# Editing a minibinder against a DUF1801 protein

The target was a DUF1801 domain-containing protein from Acidobacteriota.

Target sequence: MRPTDWTLRPLDDELGEALRAELLAWPGVKSRPMMGCLAFFRKKNFLGAYVNRNLPKEKPEWLNRPDEPTFVWVRLRPDDAARAMHVPWLRKCRLAFAGWVEIPLDSRKMLEEAVRWFGRAYERAAPPARKRAPKRSRKRLCKRPRKRARKKF

Starting minibinder: SDLAEIYRIDRASRKAKTIKEVEIVKRGSERFLRKLEKMKDTESDEENFERMLIILQLRYLIRKAERMLKELQ

In silico complex, binder last:
């Protein structure tokens, strides 16, 4: 029998459900429950995680912060992470991973903020721009400029 | 697997009642933690994130064991 205290239970947090619904609508995004978190990926690349304080009390102590709001971790490029640190309500991830930020999910305004930062994480997780081969030995060479306009969220 | 190992250790921690049992859990947790902390990230973000969560759980279990030993002694 698997310990159910580490499996993400159905969300009963309106803001968490809204976040999940938004992110899962993005191309290539999947979620996986992982030891008290709901982790989000674009294909194989980690975007961030939702950490819901309403999880069962047997969850790890570092996740069970009843006096704190539900929050998310978002993995950002270094330049985006540096920019995020100028925003007063964003914090460095308590786990000290480079480029991760921690965003409280305690209001509709903060949900919109989190979605914007997840948008940056999504861009970070995009496939690399297609390179033109500097020495194409095949004749059908794709010389077209790499132009990829990304839609804003 | 590493996930199976942390499940086994967590179960042992929940069942431990004697000083000896708690000490066994603590030492087992410490050994597994050292093993995981030496591992480098791989290409799999999912594996890397899973390992991180296991590390956090092991640190919690060690602190819990230390508290229990104080109370039992």
């Amino acid at each position: 029998m698997r310990p159910t205290d580490w499996t993400l239970r159905p969300l009963d947090d309106e803001l968490g459900e809204a976040l999940r619904a938004e992110l899962l609508a993005w191309p290539g995004v999947k979620s996986r429950p992982m030891m008290g978190c709901l982790a989000f990926f674009r294909k194989k690349n980690f975007l961030g995680a939702y950490v819901n304080r309403n999880l069962p009390k047997e969850k790890p102590e570092w996740l069970n912060r009843p006096d704190e709001p539900t929050f998310v971790w978002v993995r950002l490029r270094p330049d985006d992470a540096a920019r995020a640190m100028h925003v007063p309500w964003l914090r460095k991830c308590r786990l000290a991973f480079a480029g991760w930020v921690e965003i409280p999910l305690d209001s509709r305004k903060m949900l919109e903020e989190a979605v914007r930062w997840f948008g940056r994480a999504y861009e970070r997780a995009a496939p690399p721009a297609r390179k033109r081969a500097p020495k194409r030995s095949r004749k059908r060479l794709c010389k077209r400029p790499r132009k990829r306009a990304r839609k804003k969220f | 697997s590493d996930l199976a190992e942390i499940y086994r250790i967590d179960r042992a921690s929940r069942k431990a009642k004697t000083i000896k049992e708690v000490e066994i859990v603590k030492r087992g947790s410490e050994r597994f933690l050292r093993k995981l902390e030496k591992m480098k990230d791989t290409e799999s973000d999912e594996e890397n994130f899973e390992r991180m969560l296991i590390i956090l759980q092991l640190r919690y279990l060690i602190r819990k064991a230390e508290r229990m030993l104080k109370e039992l002694q």

Every structure and every verdict on binding here came from a prediction of the interface, not from measurement.

## The binder's third helix

The first variant changed D to R at position 45, where the aspartate lay against target N45 and F46, hydrogen-bonded to the F46 backbone and formed a salt bridge with R75. The predicted effect was strongly negative, and no reliable binding pose emerged. Placing a positive charge beside target R75 probably turned attraction into repulsion.

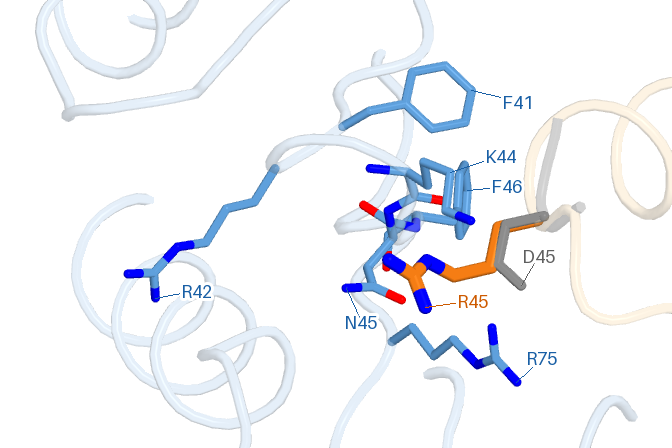
D to R at position 45, overlaid on the earlier pose, with the old side chain gray, the new one orange and target residues including N45, F46 and R75 blue. In every panel, a dashed line is a polar contact in that particular model; the text goes by what most predictions agree on, which may be fewer bonds.

Next came L to F at position 56, whose leucine touched target W62 and L95. This edit was computed to be favorable, and the variant became the parent sequence for further edits. The ring kept those neighbors and reached target F97, although binder I6 and D10 lost contact with target W6. A broader aromatic surface likely suited this hydrophobic patch.

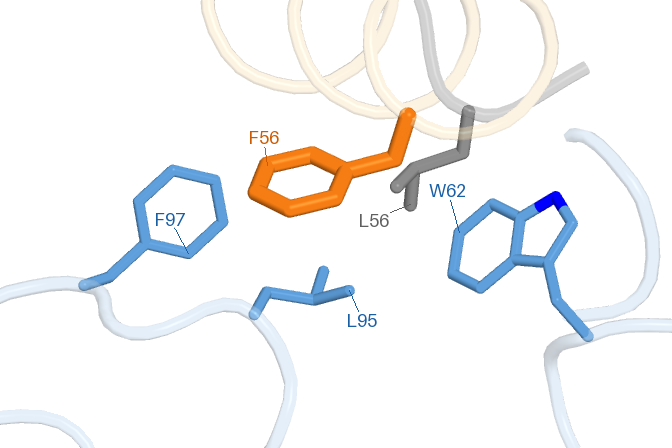
L to F at position 56, with target W62, L95 and F97.

Y to F at position 60 altered a tyrosine that rested on target E61 and W62 and hydrogen-bonded to E61. The predicted effect was neutral, so the parent sequence stayed. Phenylalanine preserved the packing without the hydrogen bond, suggesting that the hydroxyl contributed little.

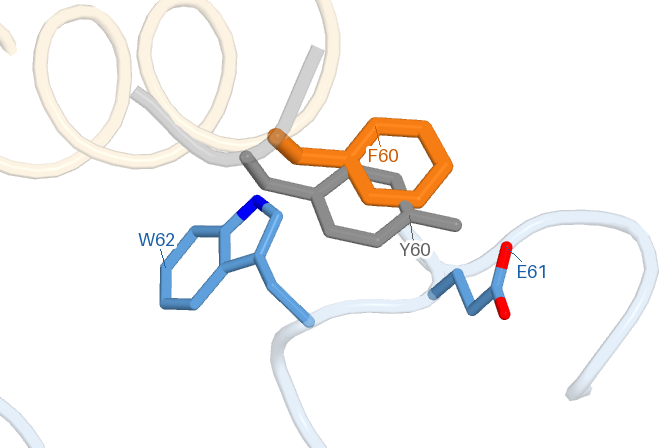
Y to F at position 60, beside target E61 and W62.

## Around target M34 and M35

Binder F49 sat in a pocket formed by target M34, A39, F46, A49, W73 and W100. Changing F to Y at position 49 was computed to be highly unfavorable. Tyrosine stayed in the pocket but lost target A49 and W73, perhaps because its hydroxyl fit poorly in a tight, nonpolar space.

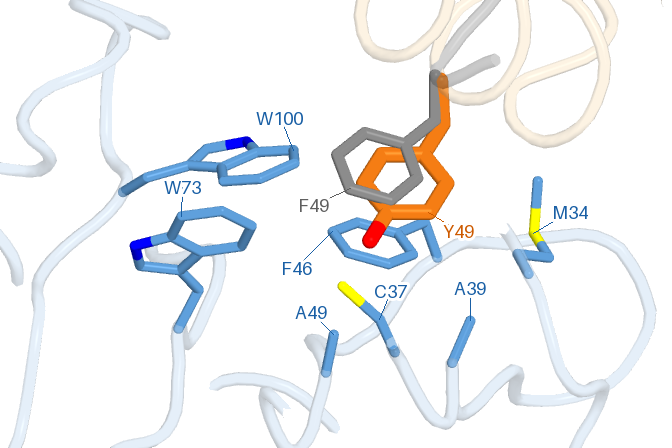
F to Y at position 49, among target residues including M34, F46, W73 and W100.

E to D at position 50 shortened a side chain that leaned on target M34. The predicted effect was large and negative. Aspartate kept M34 and gained a salt bridge with target R32, but binder F49 lost target W73 and binder Q57 lost target P60. Pairing through a shorter side chain may have pulled the helix away from better packing.

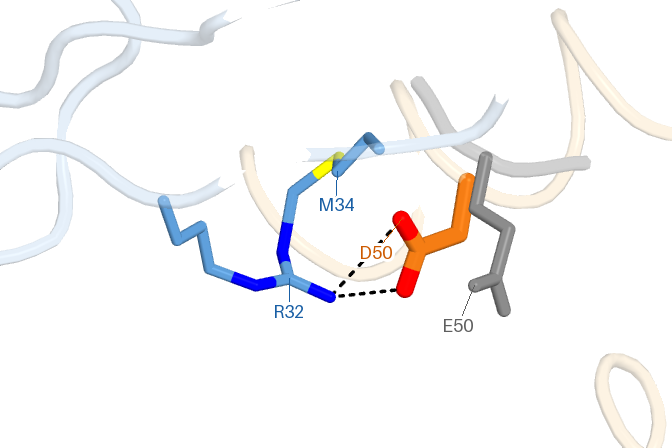
E to D at position 50, with target R32 and M34.

The next variant changed L to W at position 53, where leucine contacted target M34 and M35. It was computed to be much less favorable than the parent sequence and could not be placed on the target with confidence. The indole was plausibly too bulky for this spot.

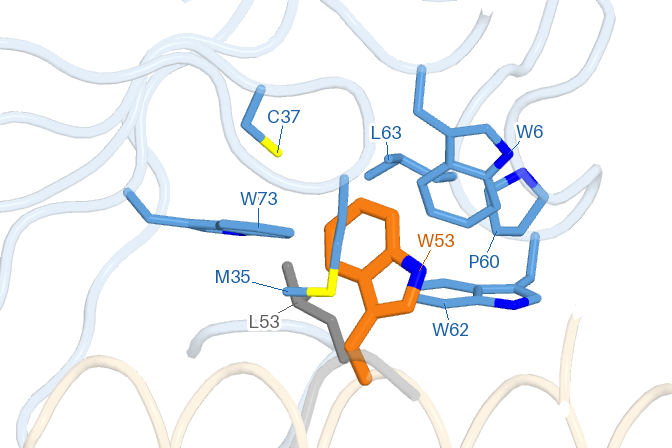
L to W at position 53, with target residues including M35, C37, W62 and W73.

F to I at position 49 removed the ring from the pocket lined by target M34, F46, W73 and W100. The prediction was essentially unchanged, and the edit was not kept. Isoleucine held on to M34, F46 and W100 while giving up target A39, A49 and W73. A smaller hydrophobic residue apparently sufficed.

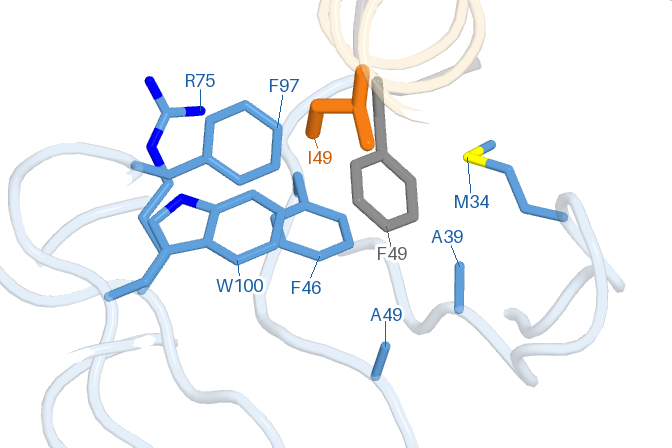
F to I at position 49, with target residues including M34, F46 and W100.

One variant combined L to F at position 3 with F to W at position 49, altering both a first-helix contact with target M35 and the pocket residue. Together they had a strongly negative predicted effect, leaving no trustworthy pose. An overfilled pocket would agree with the tyrosine result, but neither edit was tested alone.

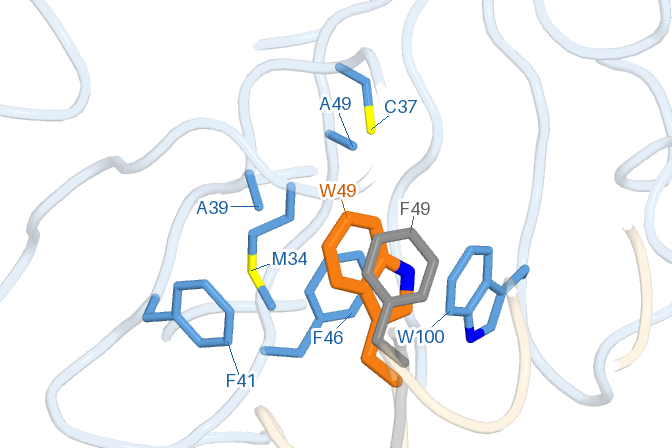
F to W at position 49, among target residues including M34, F41, F46 and W100.

On the first helix, Y to V at position 7 replaced a residue that only grazed target M35. The computed effect was negligible, and tyrosine stayed. Valine touched target P3, binder I6 and D10 regained target W6, and binder R11 formed a salt bridge with target D5, while binder Q57 lost M35. Contacts near the target's N-terminus seemed to offer little net benefit.

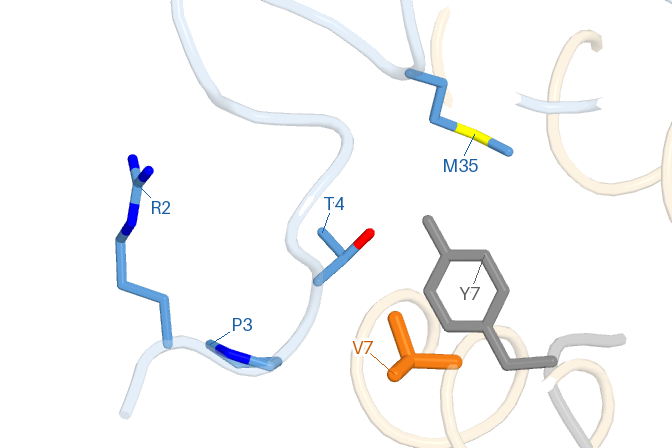
Y to V at position 7, with target R2, P3, T4 and M35.

L to V at position 53 trimmed the side chain lying against target M34 and M35. This was computed to be unfavorable. The pose shifted, and valine touched target M35 and W62. New contacts formed elsewhere, but binder E46, F49 and I54 lost their packing against target R32, A39 and M35, respectively. Leucine's intermediate size probably seated the helix better than either replacement.

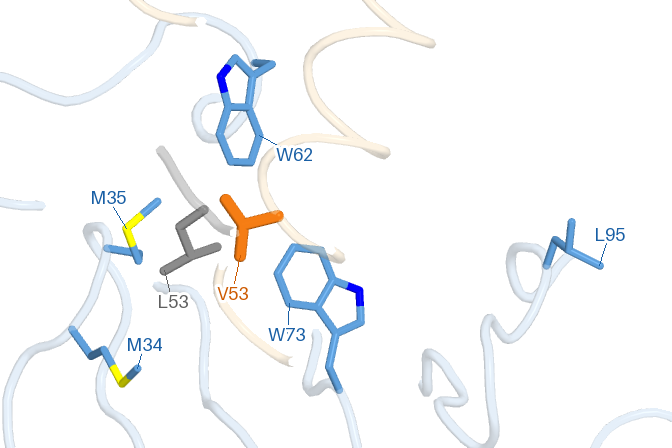
L to V at position 53, with target residues including M34, M35 and W62.

## The flanks of the hydrophobic patch

D to Q at position 45 removed the charge that paired with target R75. The predicted effect was negative. Glutamine kept the packing and the bond to target F46's backbone, and it hydrogen-bonded to target N45 and R75. These neutral bonds apparently could not replace the salt bridge.

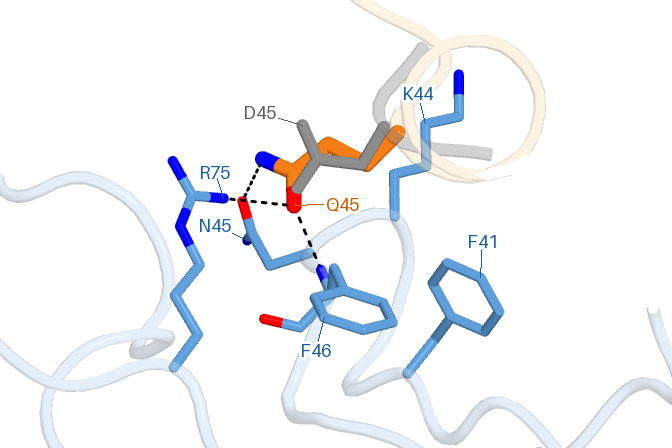
D to Q at position 45, with target residues including N45, F46 and R75.

E to I at position 50 came together with I to R at position 54, replacing residues that rested on target M34 and M35, respectively. The pair was computed to be very unfavorable. Each new side chain only brushed its methionine, and binder L3 also lost M35. Poorer coverage of the methionines was a likely cause, though the edits' separate shares were unknown.

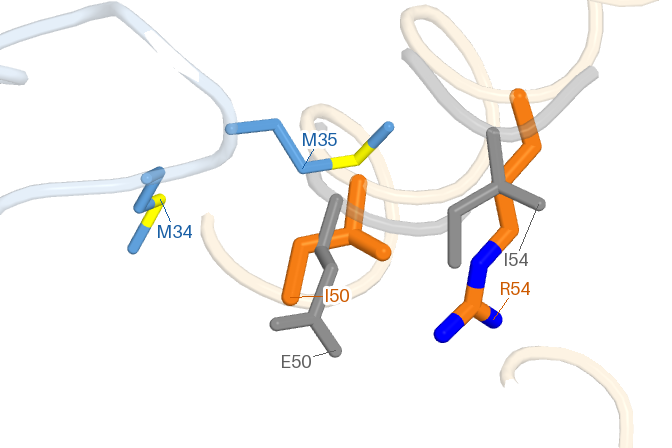
E to I at position 50 and I to R at position 54, with target M34 and M35.

D to N at position 45 gave target R75's salt-bridge partner a similar shape without the charge. The predicted effect was sharply negative, with no dependable pose. All three replacements thus pointed to a need for negative charge, although the contacts did not explain why asparagine fared worse than glutamine.

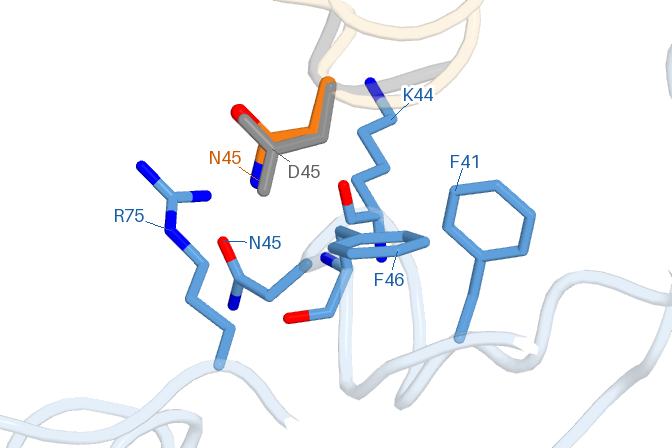
D to N at position 45, overlaid on the earlier pose near target N45, F46 and R75.

Q to K at position 57 changed a residue that touched target M35 and P60 and hydrogen-bonded to W62. The predicted effect was positive, and this variant became the parent sequence. Lysine lay along M35 and W62 and formed a salt bridge with target E58, while binder L53 reached target C37 and binder F56 reached target L63. Its long carbon chain and charged tip likely suited a place where hydrophobic and acidic residues met.

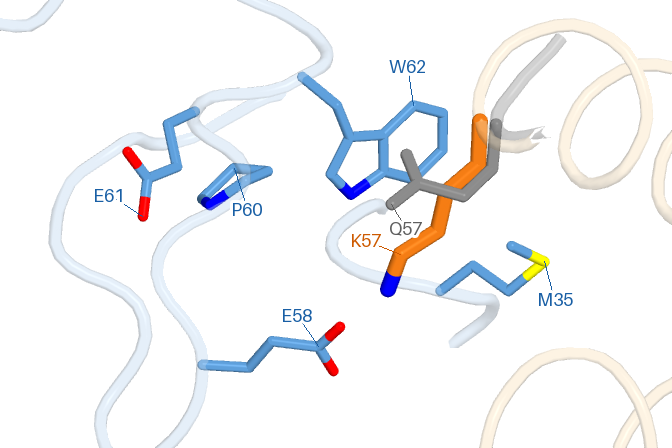
Q to K at position 57, with target residues including M35, E58 and W62.

## The second helix and the interface rim

S to A at position 29 altered a second-helix residue with no lasting target contact. The prediction hardly moved, and the edit was dropped. Alanine made no steady contact either, which probably explained the indifference.

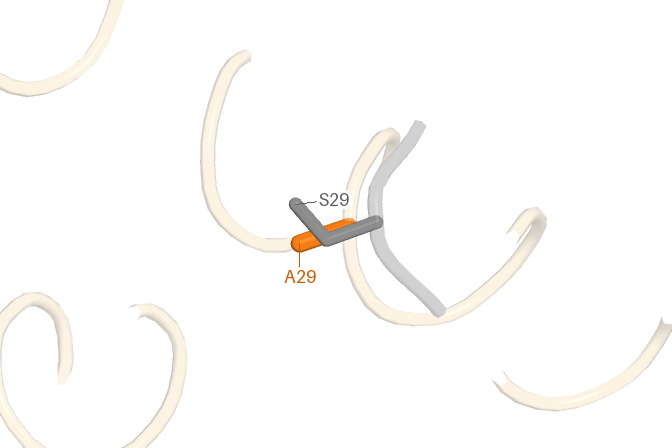
S to A at position 29, with no target residue close enough to draw.

Another variant paired E to K at position 23 with M to A at position 52. Binder E23 had no persistent target contact, while M52 touched target F97. The combination was computed to be favorable, and both edits entered the parent sequence. Binder K23 stayed off the interface and A52 still touched F97. Binder Y60 regained target E61, while binder K57 lost its salt bridge with E58. A smaller residue at 52 may have eased crowding, but neither edit could be credited alone.

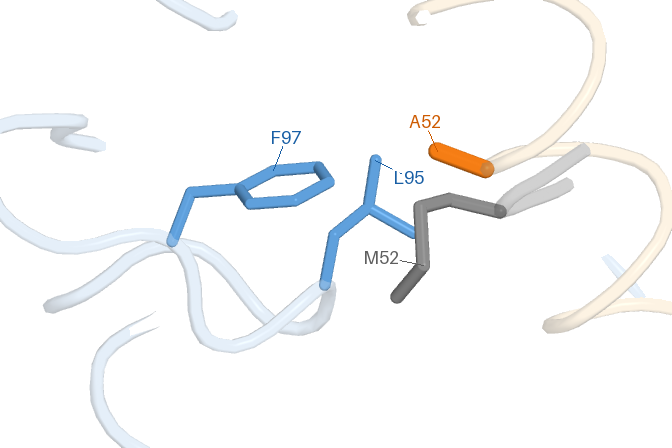
M to A at position 52, with target L95 and F97.

L to M at position 3 swapped a side chain resting on target M35. The predicted effect was neutral, and leucine was retained. Methionine made the same contact, so either seemed adequate.

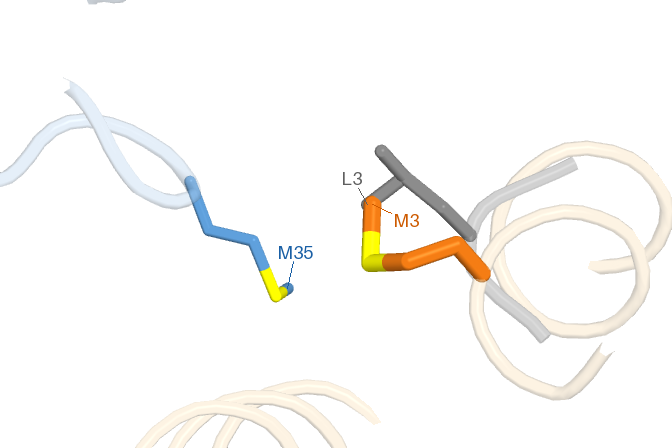
L to M at position 3, beside target M35.

Binder I54 also leaned on target M35. Changing I to L at position 54 made no appreciable computed difference, and the parent sequence stood. Leucine kept the contact, as might be expected of an equally hydrophobic isomer.

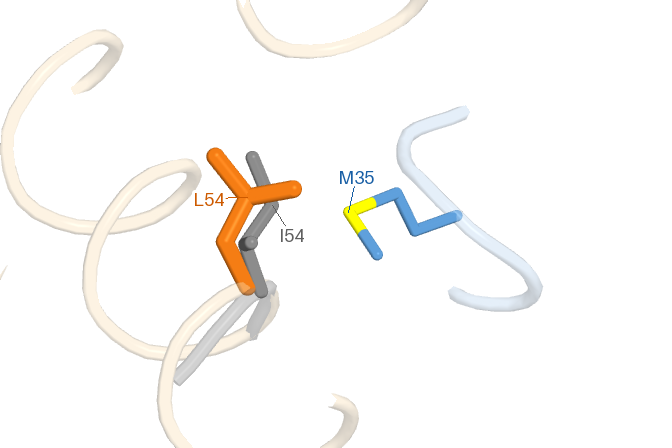
I to L at position 54, beside target M35.

E to Q at position 50 neutralized a glutamate that by now only skimmed target M34 and M35. The variant was predicted to be on a par with the parent sequence and was not adopted. Glutamine touched them just as lightly. Set beside the aspartate result, this suggested that length mattered more than charge here.

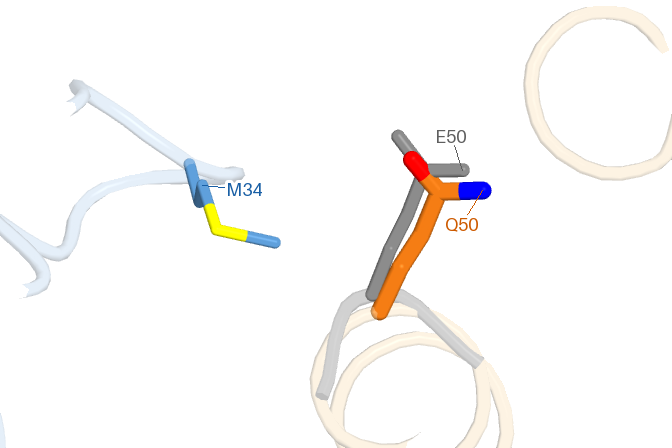
E to Q at position 50, beside target M34.

## The whole interface

The best design carried E to K at position 23, M to A at position 52, L to F at position 56 and Q to K at position 57. It was computed to be far more favorable than the start, with a confidently modelled interface.

Final sequence: SDLAEIYRIDRASRKAKTIKEVKIVKRGSERFLRKLEKMKDTESDEENFERALIIFKLRYLIRKAERMLKELQ

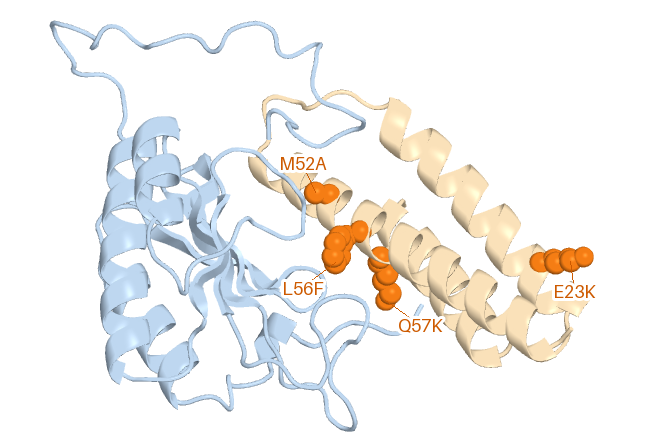
The final complex, with the target pale blue, the binder pale orange and side chains that differ from the start as orange spheres.

The predictions favored a binder anchored by its third helix. They preferred aspartate at position 45 facing target R75, phenylalanine or isoleucine at 49 in the hydrophobic pocket, and leucine at 53 against target M34 and M35. Farther along, they favored phenylalanine at 56 near target W62 and L95, and lysine at 57 alongside W62. Alanine at 52 was favored together with lysine at 23, while positions 3, 7, 29, 54 and 60 each tolerated a substitution without gain.

The predictions argued against removing or reversing the charge at 45, adding a hydroxyl at 49, making 53 much larger or smaller, and shortening 50 to aspartate. Tryptophan at 49 and arginine at 54 also looked risky, though each appeared only in a paired edit.